# A helical minibinder against a Streptomyces DUF6197 family protein

The target is a DUF6197 family protein from Streptomyces, and the sequence used here may be one domain of it. Its site combines a largely nonpolar helical surface with neighbouring loops that carry polar and charged side chains.

Target sequence: MQGLIGQVEEVYSAGPGGYPHPTTRHTLRTARELIIRYGWTRGTLCDHRGLCLLGSVQAAALAYDPAVWAREVAAAETRLMATLSTRDPHDLPRFNNRQTWAGPVLDLLLTAAN

Starting minibinder, 63 residues: SKDLALDQLGAILENVQKMKAKVAKVVEESDDIEEIERTIKEGEEFGKEAGKVAKEILKYLLN

Folding the sequences together gives this model.
């Protein structure tokens, strides 16, 4: 791992130096850690308040390996939709934006990661 | 500043979403194999560049 990506993986996973290609579980756990560390927002993917559900997943996937980010984002979104018992991907931002605080979003990420 | 870095990350993520939607639309709707291949490659190159910038922003935020 090199530069910031290695540091981000270290902060969020506490793993050894060489970081494996992100799995869906790891992407969801990293997304959760990003919200914990930088804050939570709604109405947008990311701003000065922090990251929303989808923004945290996308940032986690991009930060590790941009070459596979789209596949990892899609896999993470599929698990999140299954956890919400929905087939409509628009339900993911709707779920985030109807919350009044980060807790339910952090719980969803944790549940989907297990 | 932290606020500016988070706003910049947000802008990058919005552009990533736009590219993702473009690729998905072409893959689902196009009958032109050359167009599909070109658009997928464009998306991969965009993702690599967006990832480099996102990594730098996250590096700043961690310090």

All structures and outcomes below come from a structural model and, though plausible, are predictions untested by experiment.

In the starting design, binder helix 1 runs from target Y38 and the L45 to H48 loop, past Q58, to W69. Binder helix 2 meets target A63, P66 and Y38. Each step mutates the reference, the best design so far, and is compared with it.

## Helix 1 and the target loops

Step 1, L13->I, gives a poorer predicted binder. Binder L13, in the middle of helix 1, rests against target L45, G55 and Q58. Isoleucine is equal in size but branches closer to the backbone, which may alter the fit in this background. The variant has no reliable placement from which to check this.

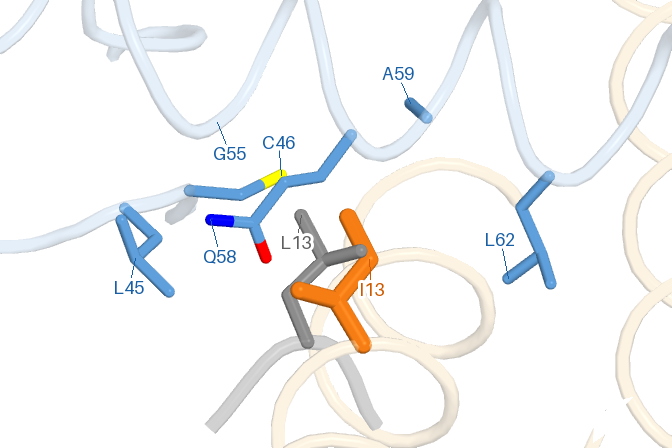
L13->I near target L45, G55 and Q58, with the old side chain in gray, the new one in orange and target residues in blue. Each close-up shows one of several predicted models, with close polar atoms joined by dashes; only those that persist from model to model count as bonds in the text.

In step 2, L6->F, predicted affinity decreases. Binder L6, early in helix 1, sits among target Y38, C46 and H48. The model cannot place the phenylalanine variant with confidence. Both residues are hydrophobic, so the bulk or flat shape of the ring is a plausible cause.

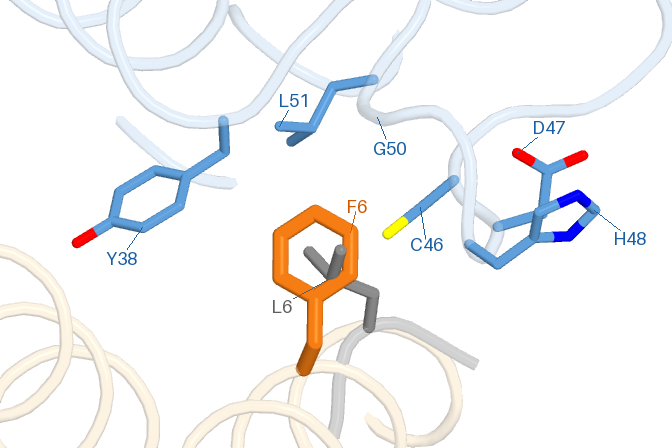
L6->F beside target Y38, C46 and H48.

Step 3 combines L9->I + K55->W, and the modelled interaction gets weaker. In the reference, L9 of helix 1 contacts target C46, while K55 of helix 2 lies against target A63 and P66. One mutation moves a branch point and the other replaces a flexible chain with a large ring, but the uncertain complex does not show which matters.

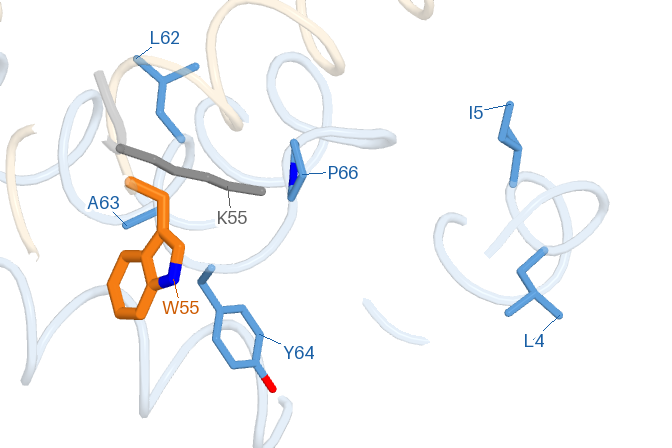
K55->W near target L62, A63, Y64 and P66.

Step 4, G10->I + L13->I, is expected to hurt. Binder G10 only grazes target C46, and isoleucine could crowd the loop there. However, no dependable binding geometry emerges, and L13->I alone is already unfavorable in this background, so the effect at position 10 is unknown.

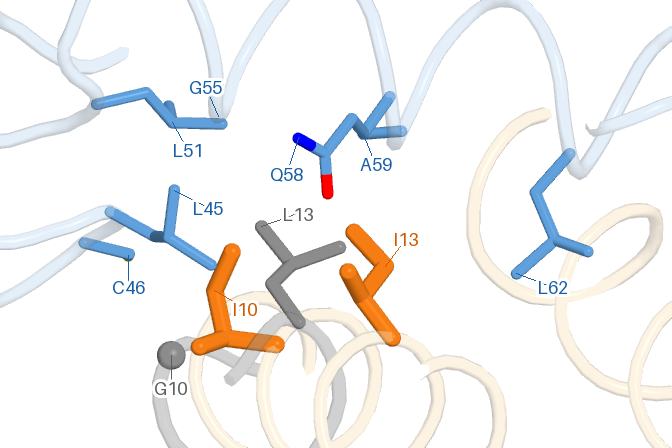
G10->I + L13->I facing target L45, C46, G55 and Q58.

With D7->E + L13->I, step 5 yields a poorer predicted binder. Binder D7 hydrogen bonds to the backbone of target H48, and the extra methylene of glutamate might carry the carboxylate out of position. The variant's contacts are unresolved, and L13->I could account for the result by itself. The starting design remains the reference.

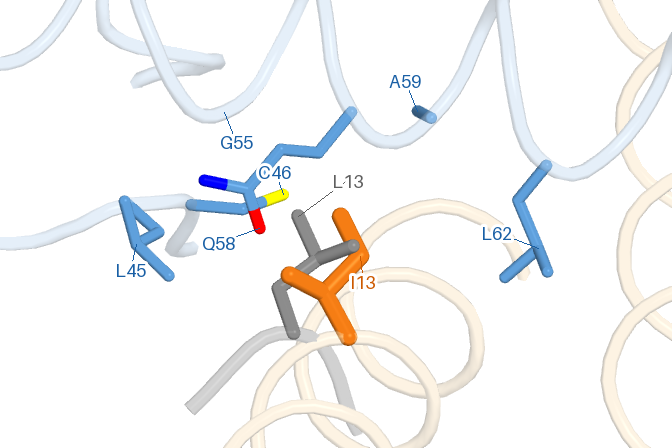
L13->I, one mutation of this pair, near target L45, Q58 and A59.

## The binder N terminus and helix 2

Step 6 introduces K2->P + I40->V, and predicted affinity increases greatly. Binder K2 has no persistent target contact, whereas P2 lies against target Y38. Position 40, in helix 2, has no steady contact before or after. Elsewhere, binder D7 gains packing and a further hydrogen bond with target H48, and the backbone of binder L61 gains a hydrogen bond to target R37. Binder K20 loses its packing against target W69.

Proline is well tolerated at the start of a helix, and its ring pairs well with aromatic side chains. This offers a possible explanation, although neither mutation is tested alone. Both are carried forward in the new reference.

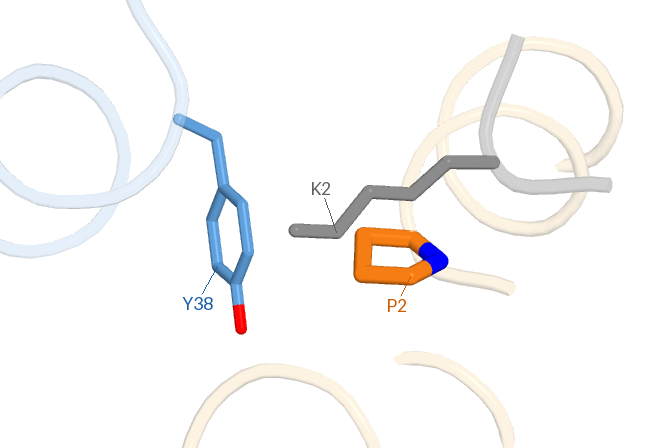
K2->P beside target Y38.

In step 7, G10->K + K55->E, the modelled interaction gets much weaker. Binder G10 lightly touches target C46 in the reference, and binder K55 contacts target A63. The variant finds no convincing position on the target. Lysine may be too large at position 10, or glutamate may be repelled by target D65, but these possibilities cannot be separated.

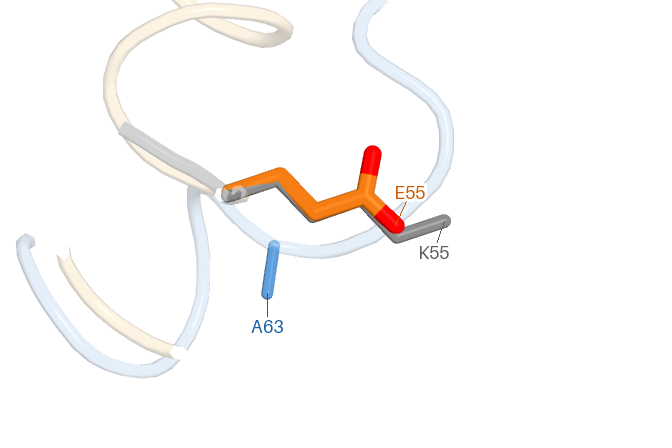
K55->E near target A63, with the variant superimposed on the reference pose.

## The surface from target Q58 to W69

Step 8, L13->I + K20->V, produces a better predicted binder. In the current reference, binder L13 contacts target L45, G55, Q58, A59 and L62, of which I13 retains Q58 and A59. Further along helix 1, K20 only brushes target W69, and V20 similarly brushes W69 and A70. Binder L6 and D7 gain packing against target D47, and binder L9 against target L62.

The mutated residues' own contacts do not explain the gain. Since L13->I is unfavorable in step 1, either K20->V outweighs its cost or the altered background accommodates isoleucine better. Both mutations enter the reference.

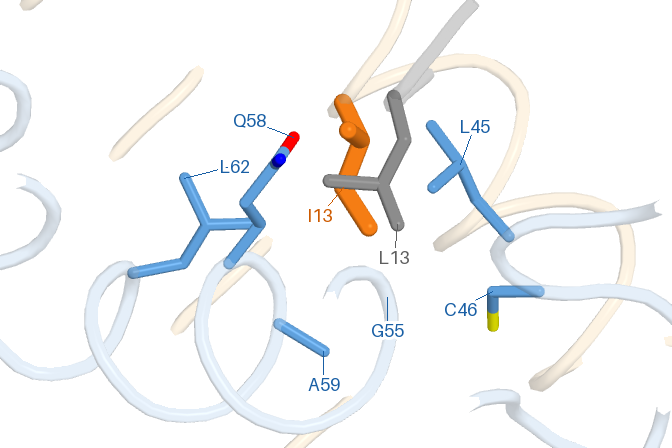
L13->I among target L45, G55, Q58, A59 and L62.

Step 9 applies I12->V + G51->K, and predicted affinity decreases sharply. The smaller V12 on helix 1 keeps the contact that I12 makes with target L62. On helix 2, G51 just reaches target P66, whereas K51 forms a salt bridge with target D65. Binder I13 also gains contact with target L62.

At the loop, however, binder L6 loses its packing against target H48, and binder D7 parts from target D47, giving up packing along with a like-charge pairing. The binder may shift in a way that loosens its hold on this loop. A new salt bridge thus does not guarantee higher predicted affinity, and the pair is not kept.

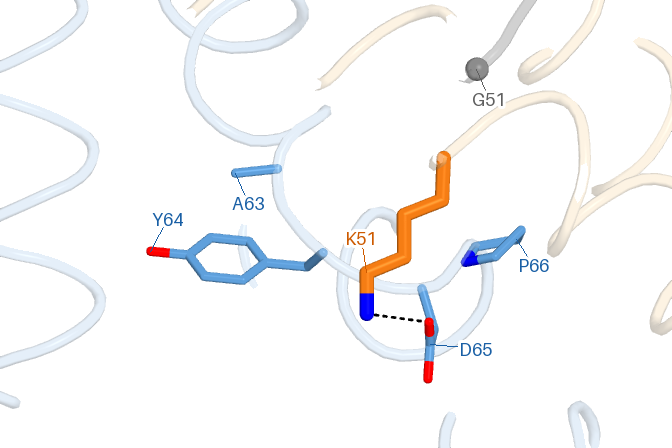
G51->K beside target D65 and P66.

Step 10, V16->L, leaves predicted affinity about the same. Either side chain at this helix 1 position rests against target W69, suggesting that the broad indole ring accepts both and that the extra carbon adds little. The reference keeps V16.

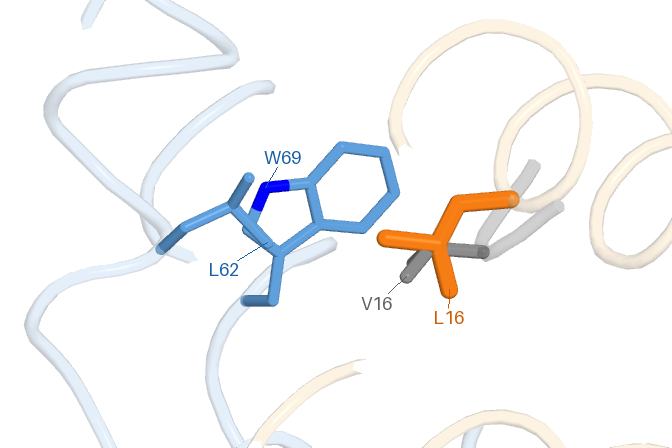
V16->L near target L62 and W69.

Step 11, Q17->N, is expected to help. Both amides hydrogen bond from helix 1 to target Q58. Packing is lost between binder D7 and target D47 and between binder L9 and target L62, so the contacts offer no clear reason for the gain. The shorter asparagine may give up less flexibility in forming the bond. N17 joins the reference.

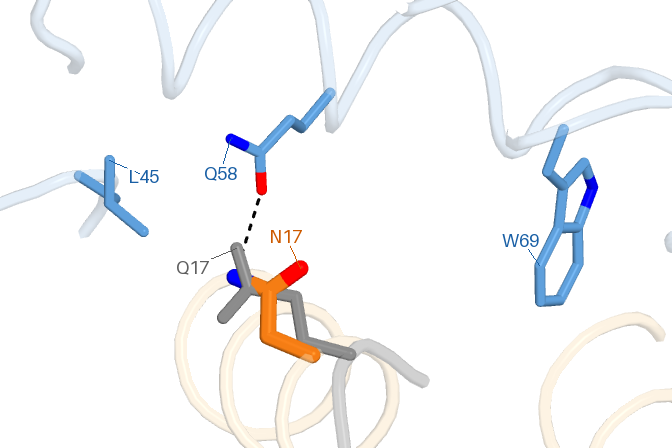
Q17->N with target L45, Q58 and W69.

## The nonpolar faces of both helices

In step 12, I13->S, the design becomes a far poorer predicted binder. Binder I13 now covers target L45, Q58 and A59, while the serine variant cannot be reliably positioned. A small polar side chain probably fails to bury a surface that either leucine or isoleucine can cover.

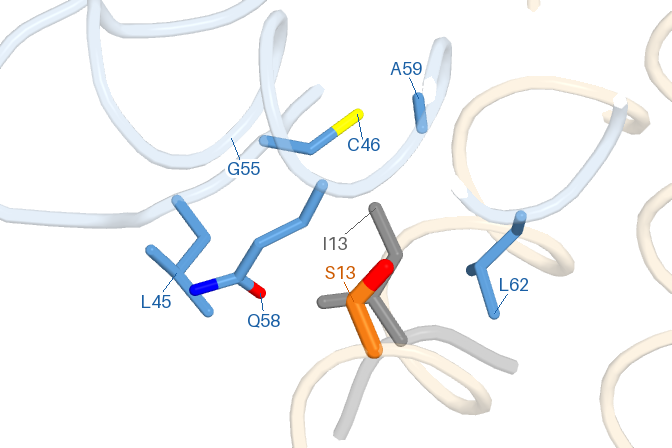
I13->S facing target L45, Q58 and A59.

Step 13 makes L6->Q, and the modelled interaction gets far weaker. Binder L6 lies against the rings of target Y38 and H48, and with glutamine the binding geometry becomes uncertain. Burying an amide here is likely to be costly. Together with step 2, this suggests that both nonpolar character and shape matter at position 6.

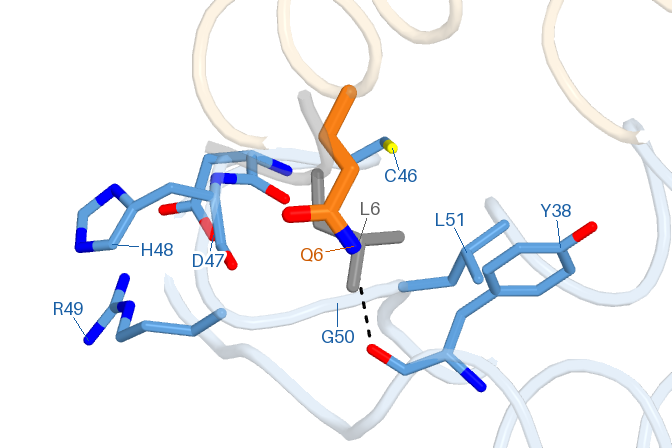
L6->Q near target Y38, D47 and H48.

Step 14, N17->I + L58->F, is expected to hurt substantially. Isoleucine cannot reproduce the side-chain hydrogen bond from binder N17 to target Q58. On helix 2, L58 fits against target A59, L62 and A63, where phenylalanine may be too bulky. The model gives no trustworthy complex, and either mutation could be responsible.

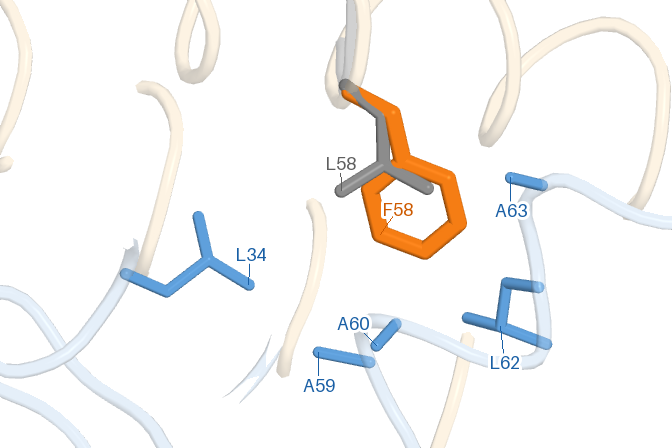
L58->F near target A59, L62 and A63, with the variant superimposed on the reference pose.

For step 15, L6->K + L58->M, predicted affinity decreases steeply. Lysine puts a charge where binder L6 meets target Y38 and H48, while methionine offers a more flexible chain to target A59, L62 and A63. The new contacts cannot be assigned. Given the sensitivity of position 6, the result says little about methionine alone.

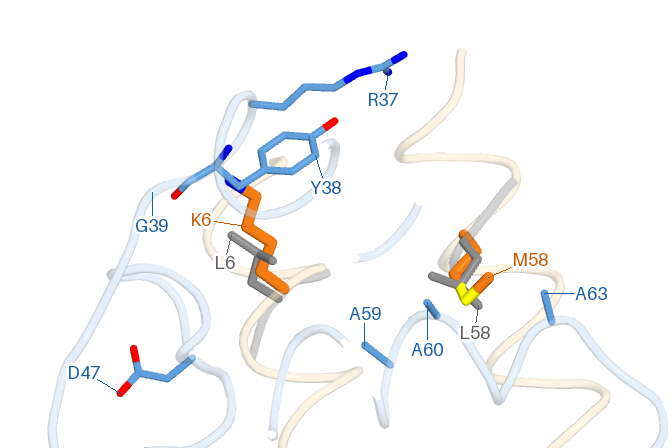
L6->K + L58->M near target Y38, D47, A59 and A63, with the variant overlaid on the reference pose.

Step 16, L9->S + L58->V, gives a much poorer predicted binder. Binder L9 contacts target C46 and A59, and binder L58 reaches A59, L62 and A63 of the target from the other helix. Shortening both plausibly removes nonpolar packing where the helices converge, though the variant has no well-defined pose and neither mutation is isolated.

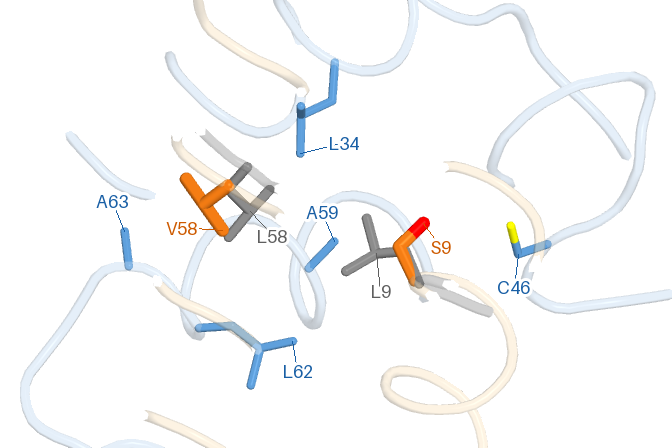
L9->S + L58->V around target C46, A59, L62 and A63.

## The interface as a whole

The best design is the reference from step 11, carrying K2->P + L13->I + Q17->N + K20->V + I40->V. It is a far better predicted binder than the starting design, and its interface is modelled with confidence.

Final sequence: SPDLALDQLGAIIENVNKMVAKVAKVVEESDDIEEIERTVKEGEEFGKEAGKVAKEILKYLLN

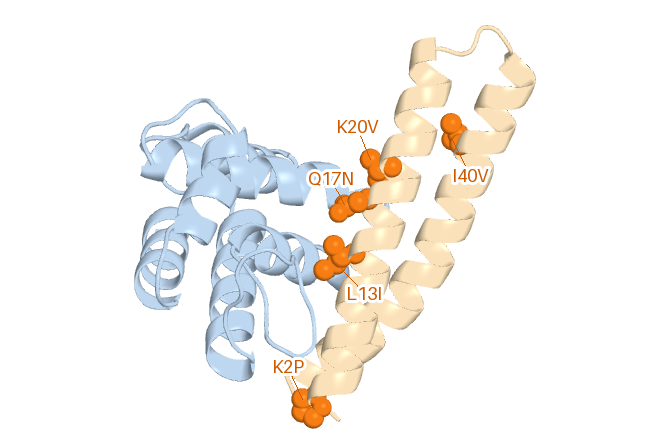
The final complex, with the target in pale blue, the binder in pale orange and side chains that differ from the start as orange spheres.

The predictions favor a mostly aliphatic face on helix 1, supported by short polar side chains. Binder P2 and L6 meet target Y38, and binder D3, L6 and D7 meet target H48. D7 supplies hydrogen bonds there despite lying near the like charge of target D47. Binder L9 and I13 cover the surface formed by target L45, C46, Q58 and A59. Position 13 appears to need a sizeable nonpolar residue, with the choice of leucine or isoleucine possibly depending on the background. Valine or leucine at position 16 suits target W69, and asparagine is favored over glutamine at position 17, opposite target Q58.

On helix 2, binder A54, K55 and L58 cover the patch of target A59, L62 and A63. Binder L61 and L62 lay their nonpolar side chains against target Y38, T30 and L34, while their backbone hydrogen bonds to target R37 and, for L61, Y38.

The predictions disfavor phenylalanine or glutamine at binder position 6 and serine at position 13. They also favor keeping L9, G10, I12, G51, K55 and L58, although that evidence comes only from paired mutations, as does the support for P2, D7, V20 and V40.